# Designing a minibinder against p2-like prophage tail protein X

The target is bacterial p2-like prophage tail protein X: MSVIYRTKQGDVLDAIVFKHYAGQTGALEQVLIANRGLAASGAVLPAGIAVTLPDLPKPKSKESVRLW

The starting binder is: MSPEIKAYIVANDAAMWFKAKRKGENPDEALREFMREGSPERLEHRRELTKEVLNASVNSPLFLAFFAIMSKMGYKSKKEAREFLKRLYRILSD

The predicted pose of the binder on its target:
């Protein structure tokens, strides 16, 4: 299930994503794909942007959790 | 991964660096510590993306996308943005 985060002035997306996904490799890319046009707001984000934090694909079996 | 996404991801390292500097921290150390909190694989991926942008022609779609973001953060020339990119790469490579 996905979550929506509203930005605060000066937020950096990588920090938001890191906190939500616990440093999972590739999470920032997936959030950018899910939030078309977000990059146009700049790397230092203004307040009030709604950022969708999608559920990342669950591994089906042996490669569970892309932690490794 | 599109050039726009790659450029944005690498520019986020610059944004984190500046955020630490504004807080009165040592920004090189702060960024290094932030990157160490994640997996070694995440750090390696970020390092490789940074190197990819650093090695790109300054007229390439990738570098132009990166520079556009850096311009919003106050970088006035491609040379200035490239020099900072070298600093980011060094931080990630330590």
């Amino acid at each position: 299930m996905s979550v929506i985060y509203r930005t605060k002035q000066g937020d950096v997306l990588d920090a938001i994503v890191f906190k939500h996904y616990a440093g999972q490799t590739g999470a920032l890319e997936q959030v950018l794909i899910a939030n078309r046009g977000l990059a146009a707001s700049g790397a230092v984000l203004p307040a009030g942007i709604a950022v969708t934090l999608p559920d990342l694909p669950k591994p089906k079996s042996k490669e569970s959790v892309r932690l490794w | 991964m599109s050039p726009e996404i790659k450029a944005y991801i690498v520019a986020n390292d610059a944004a984190m660096w500046f955020k630490a500097k504004r807080k009165g921290e040592n920004p090189d150390e702060a960024l290094r510590e932030f990157m160490r909190e994640g997996s070694p694989e995440r750090l390696e991926h970020r390092r490789e993306l940074t190197k990819e942008v650093l090695n790109a022609s300054v007229n390439s779609p990738l570098f132009l996308a990166f520079f556009a973001i850096m311009s919003k953060m106050g970088y006035k020339s491609k040379k200035e943005a490239r020099e900072f990119l070298k600093r980011l790469y060094r931080i990630l490579s330590d």

Every structure and binding effect described here is a computational prediction, not a measurement.

## 1. F34Y + R46K

Carrying F34Y + R46K, the binder is predicted to attach more firmly, and this variant becomes the working design. Binder Phe34 lies on helix 2, against target Asp14, Ala15 and Phe18. Tyrosine gives up the Ala15 contact but adds hydrogen bonds to the side chain and backbone of Asp14. Lys46, on binder helix 3, preserves the arginine's salt bridge to Asp14. The added hydroxyl is a plausible cause, though neither mutation is tested alone.

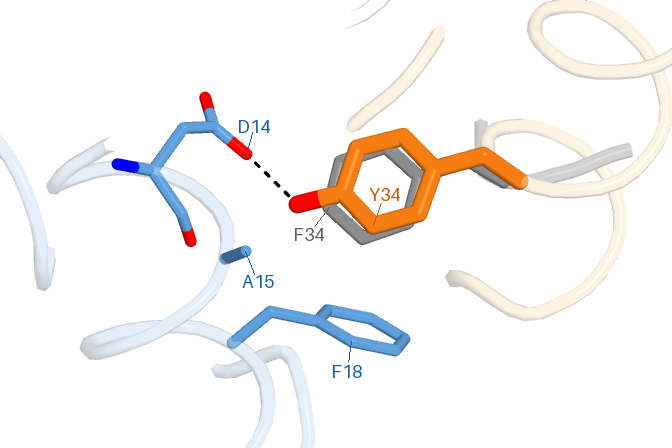
F34Y beside target Asp14, Ala15 and Phe18, with the old side chain gray, the new one orange and target residues blue. In every panel, a dashed line is a polar contact in that particular model; the text goes by what most predictions agree on, which may be fewer bonds.

## 2. A15G + R42L

One would expect the A15G + R42L variant to bind far more weakly than the working design. On helix 1, binder Ala15 rests against target Val12 and Ala43, whereas glycine only grazes the surface and tends to destabilize helices. On helix 3, binder Leu42 still meets target Phe18 and Gly23 and makes a backbone hydrogen bond to Thr25, but lacks the arginine's salt bridge to Asp14. Either loss could matter.

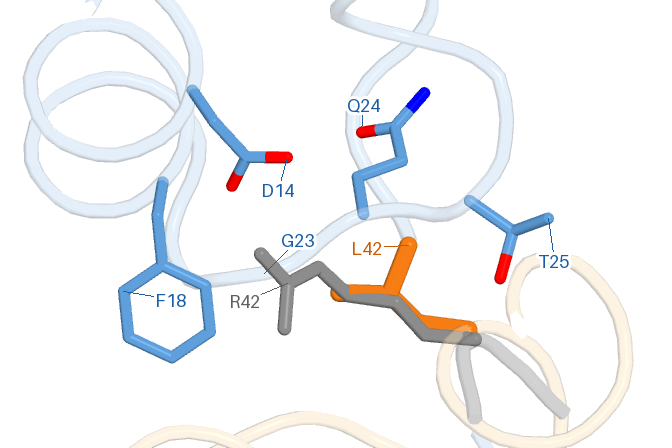
R42L near target Asp14, Phe18, Gly23 and Thr25.

## 3. I5L + K19E + E37L + R42K

With I5L + K19E + E37L + R42K, predicted binding suffers badly. On binder helix 1, Leu5 keeps target Glu29 but loses Leu32, while Glu19 settles against target Gly10 and Val44. Binder Leu37, on helix 2, meets target Phe18 as glutamate did. Binder Lys42 loses target Gly23 yet retains the Asp14 salt bridge, so keeping that charge pair does not by itself protect a variant.

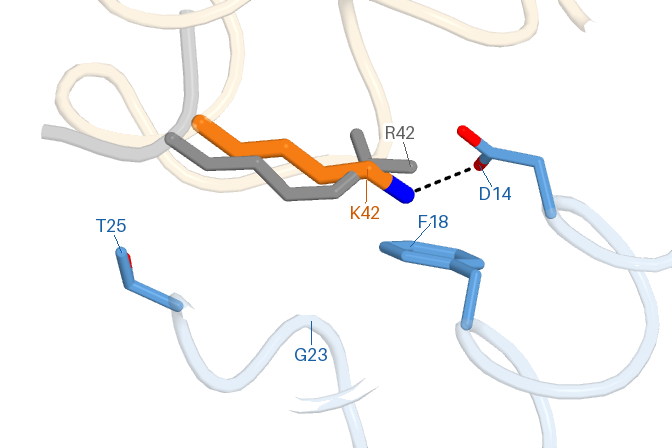
R42K near target Asp14, Phe18 and Gly23.

## 4. A15L

A15L seems, in the prediction, to hurt binding greatly. The binder's leucine adds target Val44 to the alanine's partners, Val12 and Ala43. Elsewhere, however, binder Tyr8 and Lys72 lose their hydrogen bonds to the backbones of target Gly42 and Ala40, and binder Met73 leaves Ala43. The larger side chain probably props the surfaces apart.

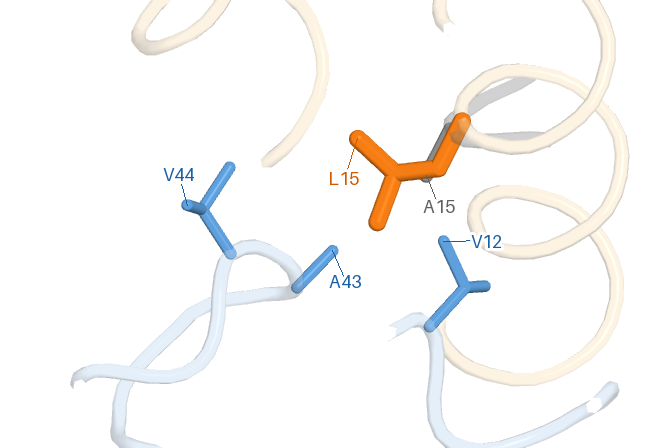
A15L beside target Val12, Ala43 and Val44.

## 5. M1F + Y8S + E37Q + K72L

Carrying M1F + Y8S + E37Q + K72L, the binder is predicted to attach less firmly. Binder Tyr8, on helix 1, spans target Leu13, Leu32, Ala39, Gly42 and Ala43, while serine reaches only Ala39. On binder helix 4, Leu72 cannot make the lysine's hydrogen bond to target Ala40. At the binder's N-terminus, Phe1 adds target Ile33, and binder Gln37 stays on Phe18. Removing the ring from a largely hydrophobic patch is the likeliest cost.

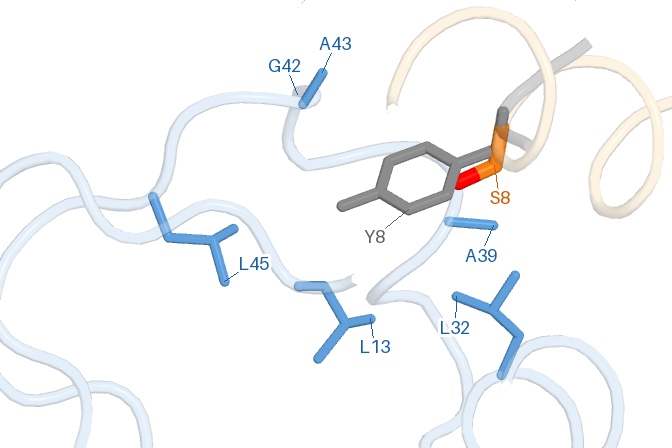
Y8S among target Leu13, Leu32, Ala39, Gly42 and Ala43.

## 6. Y8E + I9Y + A15V + E37Q

One would expect Y8E + I9Y + A15V + E37Q to weaken binding sharply. The variant has no reliable pose, so only the old contacts can guide us. Binder Glu8 would bring charge to the hydrophobic patch, while Tyr9 and Val15 add bulk where isoleucine met target Leu28 and alanine met Val12 and Ala43. Binder Gln37 is a milder change beside target Phe18.

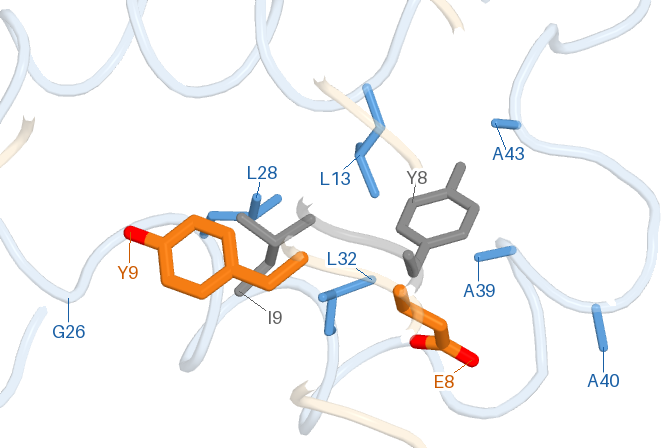
Y8E and I9Y near target Leu13, Leu28, Leu32 and Ala39.

## 7. Y8I + I9Y + N12L + E37D

For Y8I + I9Y + N12L + E37D, computed binding falls steeply, and placement on the target is again uncertain. Binder Asn12, on helix 1, hydrogen-bonds to the backbone of target Leu13 and Asp14, which a leucine side chain cannot do. The binder also loses its ring at position 8, gains bulk at 9 and shortens the side chain facing target Phe18. These effects cannot be separated.

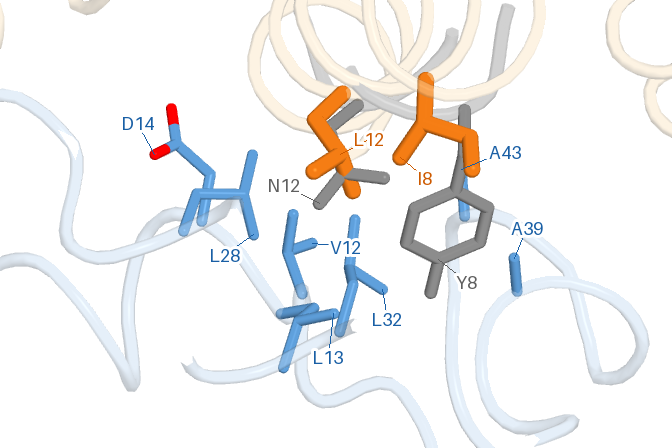
Y8I and N12L near target Val12, Leu13, Asp14 and Leu32.

## 8. E37L

E37L seems to matter little for predicted binding, and is not kept. Glutamate and leucine both lean on target Phe18, which suggests that either side chain offers the ring enough aliphatic surface. This mutation is therefore unlikely to explain variant 3 on its own.

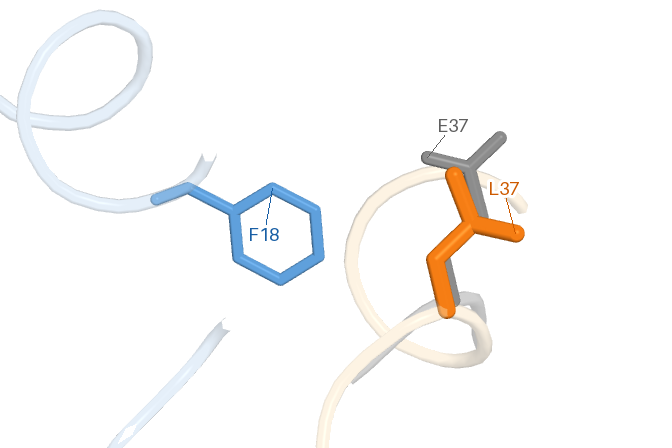
E37L beside target Phe18.

## 9. M16V + K19A + S39R + K46L

Carrying M16V + K19A + S39R + K46L, the binder is expected to attach far less firmly. No dependable pose emerges. Binder Leu46 cannot form the salt bridge to target Asp14, and Val16 has less reach than the methionine that covered target Val12 and Ala15. Binder Lys19 and the loop residue Ser39 only brushed the target, though arginine at 39 would need much more room.

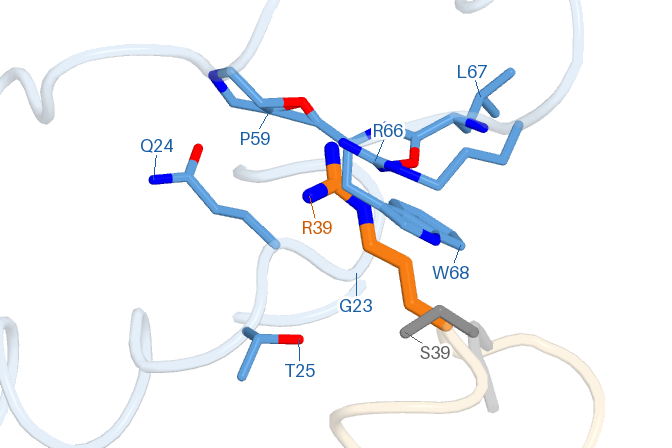
S39R near target Gly23, Gln24 and Thr25, with the variant laid onto the earlier design's pose.

## 10. I5V + A15E

One would expect the I5V + A15E variant to bind much more weakly. Binder Val5 scarcely reaches target Glu29 and Leu32, both of which isoleucine contacts. Binder Glu15 trades target Ala43 for Val44, placing a charge among nonpolar side chains. As with A15L, binder Met73 loses Ala43, consistent with crowding, although I5V may share the cost.

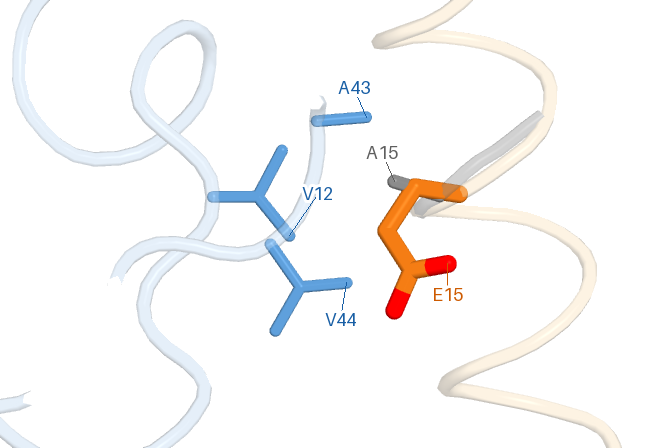
A15E beside target Val12, Ala43 and Val44.

## 11. K19L + E37L + H45S + I69L

With K19L + E37L + H45S + I69L, predicted binding improves, and all four mutations enter the working design. Binder Leu19 only skims target Gly10 and Val12, Leu37 stays on Phe18, and position 45 has no consistent target contact before or after. On binder helix 4, Leu69 meets target Gly42 where isoleucine met Ala43. These small shifts do not clearly explain the gain.

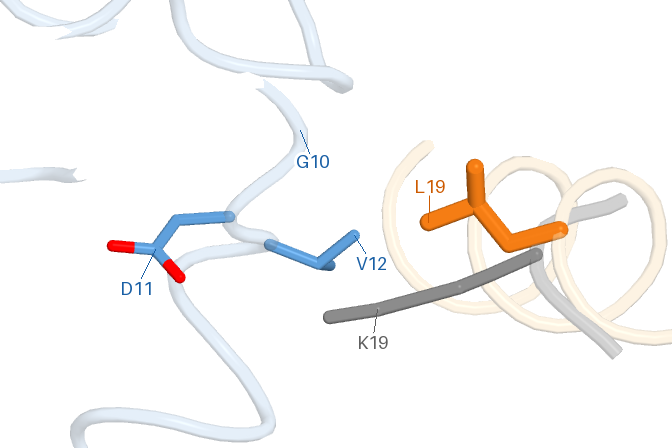
K19L near target Gly10, Asp11 and Val12.

## 12. F84I

F84I seems to help binding in the prediction, and is carried forward. Neither residue at this position on binder helix 5 makes lasting contact with the target. Binder Lys72 exchanges its hydrogen bond to target Ala40 for contact with Gly42, and binder Met73 leaves Ala43. The effect is presumably indirect, perhaps through the packing of the binder's helices.

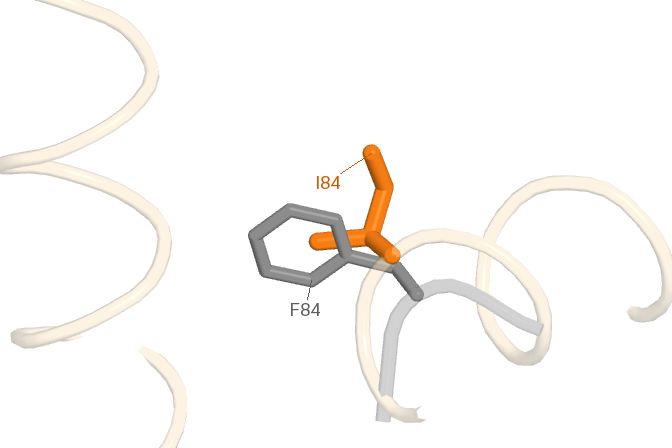
F84I, with no target residue close enough to be drawn.

## 13. M1N + Y8M + N12K + L19H

Carrying M1N + Y8M + N12K + L19H, the binder is predicted to hold far less firmly. Its position cannot be modelled with confidence. Binder Met8 lacks the tyrosine's ring and hydroxyl, and Lys12 is probably too long to reproduce the asparagine's hydrogen bonds. Polar residues also replace binder Met1, against target Glu29, and Leu19, which now rests on target Val44.

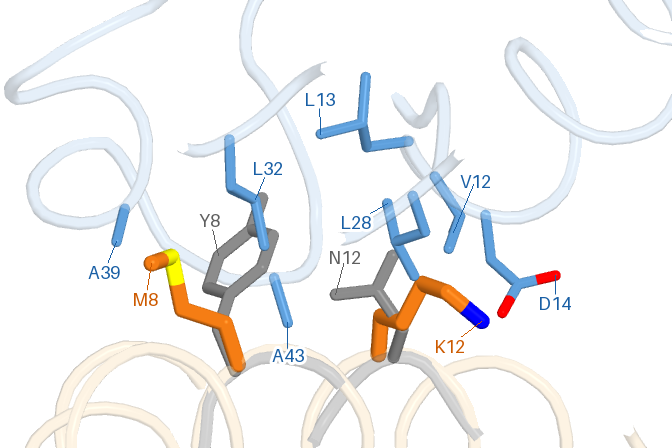
N12K and Y8M near target Leu13, Asp14 and Leu32, with the variant laid onto the earlier design's pose.

## 14. M1Q + I5V + I9V + A11F

One would expect M1Q + I5V + I9V + A11F to bind far more weakly, and no trustworthy pose is found. The binder's two valines would offer less surface to target Leu28, Glu29 and Leu32, and Gln1 is more polar than the methionine beside Glu29. Binder Phe11 adds a large ring where alanine just brushed target Ala43. Both poor filling and crowding are plausible.

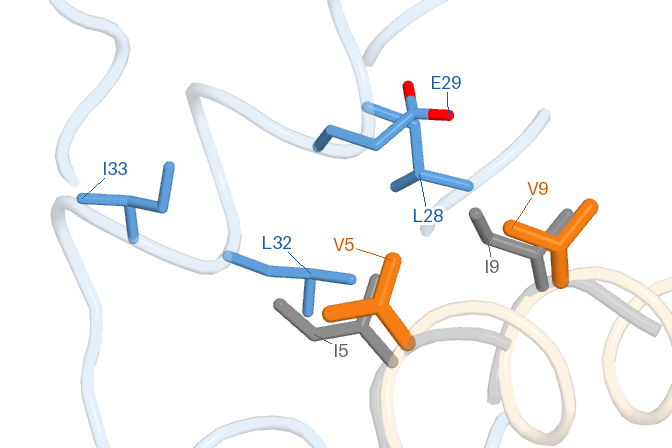
I5V and I9V near target Leu28, Glu29 and Leu32.

## 15. Y8F + M16I + L69M + K72E

With Y8F + M16I + L69M + K72E, modelled binding suffers. Binder Phe8 keeps target Leu13, Leu32 and Ala39, but loses Gly42 and Ala43, including the backbone hydrogen bond. Binder Met69 and Glu72 also draw away from Gly42, while Ile16 stays on target Val12. A looser hold on this target loop may be responsible, but the missing hydroxyl is not tested alone.

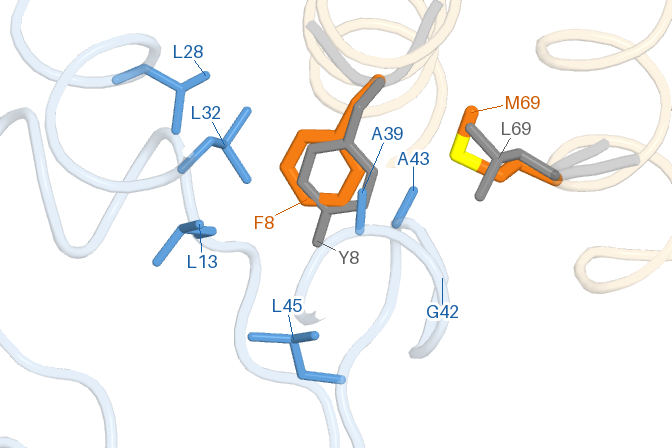
Y8F and L69M near target Leu13, Leu32, Ala39, Gly42 and Ala43.

## 16. K72A

K72A seems to leave predicted binding about where it was, and is not adopted. The binder's alanine gives up the lysine's contact with target Gly42 at no evident cost. Losing that contact alone is thus unlikely to account for variant 15.

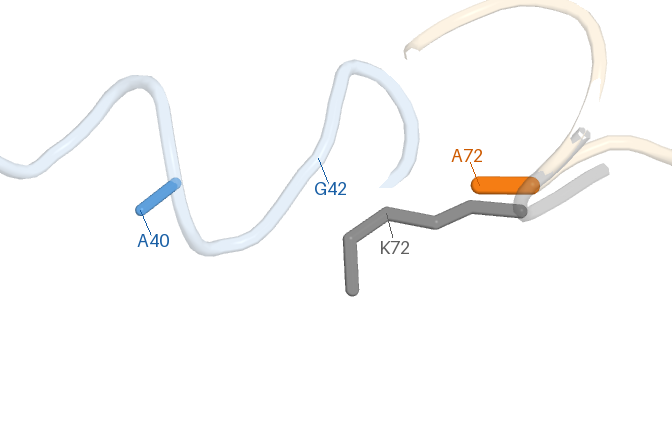
K72A near target Ala40 and Gly42.

## 17. L37E

Carrying L37E, the binder is expected to attach with about equal firmness, so the working design keeps leucine. The restored glutamate still lies against target Phe18. Like variant 8, this suggests that the gain in variant 11 owes little to position 37.

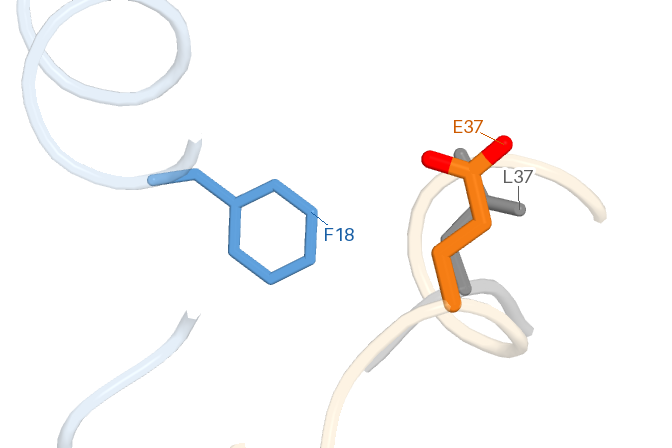
L37E beside target Phe18.

## The final design

The best design is variant 12, which carries K19L + F34Y + E37L + H45S + R46K + I69L + F84I. It has a confidently modelled interface and is predicted to bind far better than the starting binder.

Its sequence is: MSPEIKAYIVANDAAMWFLAKRKGENPDEALREYMRLGSPERLESKRELTKEVLNASVNSPLFLAFFALMSKMGYKSKKEAREILKRLYRILSD

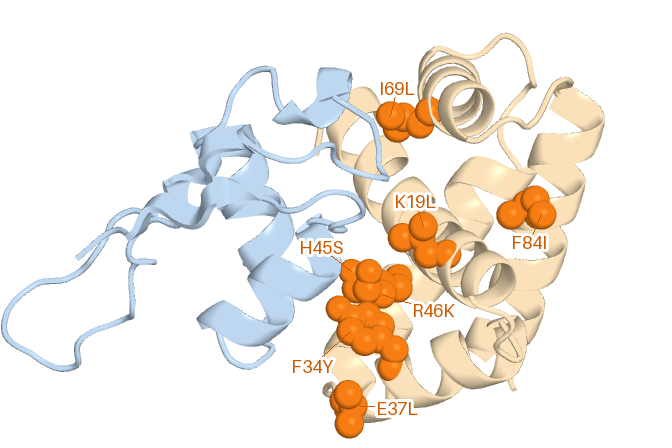
The whole final complex, with the target pale blue, the binder pale orange and side chains that differ from the start as orange spheres.

## What this target wants from a binder

The predictions favor a closely fitted helix 1. Binder Tyr8 covers the hydrophobic patch around target Leu13, Leu32 and Ala39 and hydrogen-bonds to the Gly42 backbone. Binder Ile5 and Ile9 cover target Leu32 and Leu28, Asn12 supplies a short polar side chain for the backbone of Leu13 and Asp14, and Met16 covers Val12. Every variant altering these positions fares worse, though always with other mutations present. Binder position 15 favors alanine, and leucine alone there is very costly.

Around target Asp14, the predictions favor hydrogen-bond donors and positive charge, supplied by binder Tyr34, Arg42 and Lys46. Binder position 37 accepts either leucine or glutamate against target Phe18, position 72 tolerates alanine, and isoleucine at 84 is preferred to phenylalanine despite making no steady target contact.

On this evidence, avoid bulk at binder position 15, shorter side chains at 5 and 9, replacement of Tyr8 or Asn12, and removal of the positive charges facing target Asp14.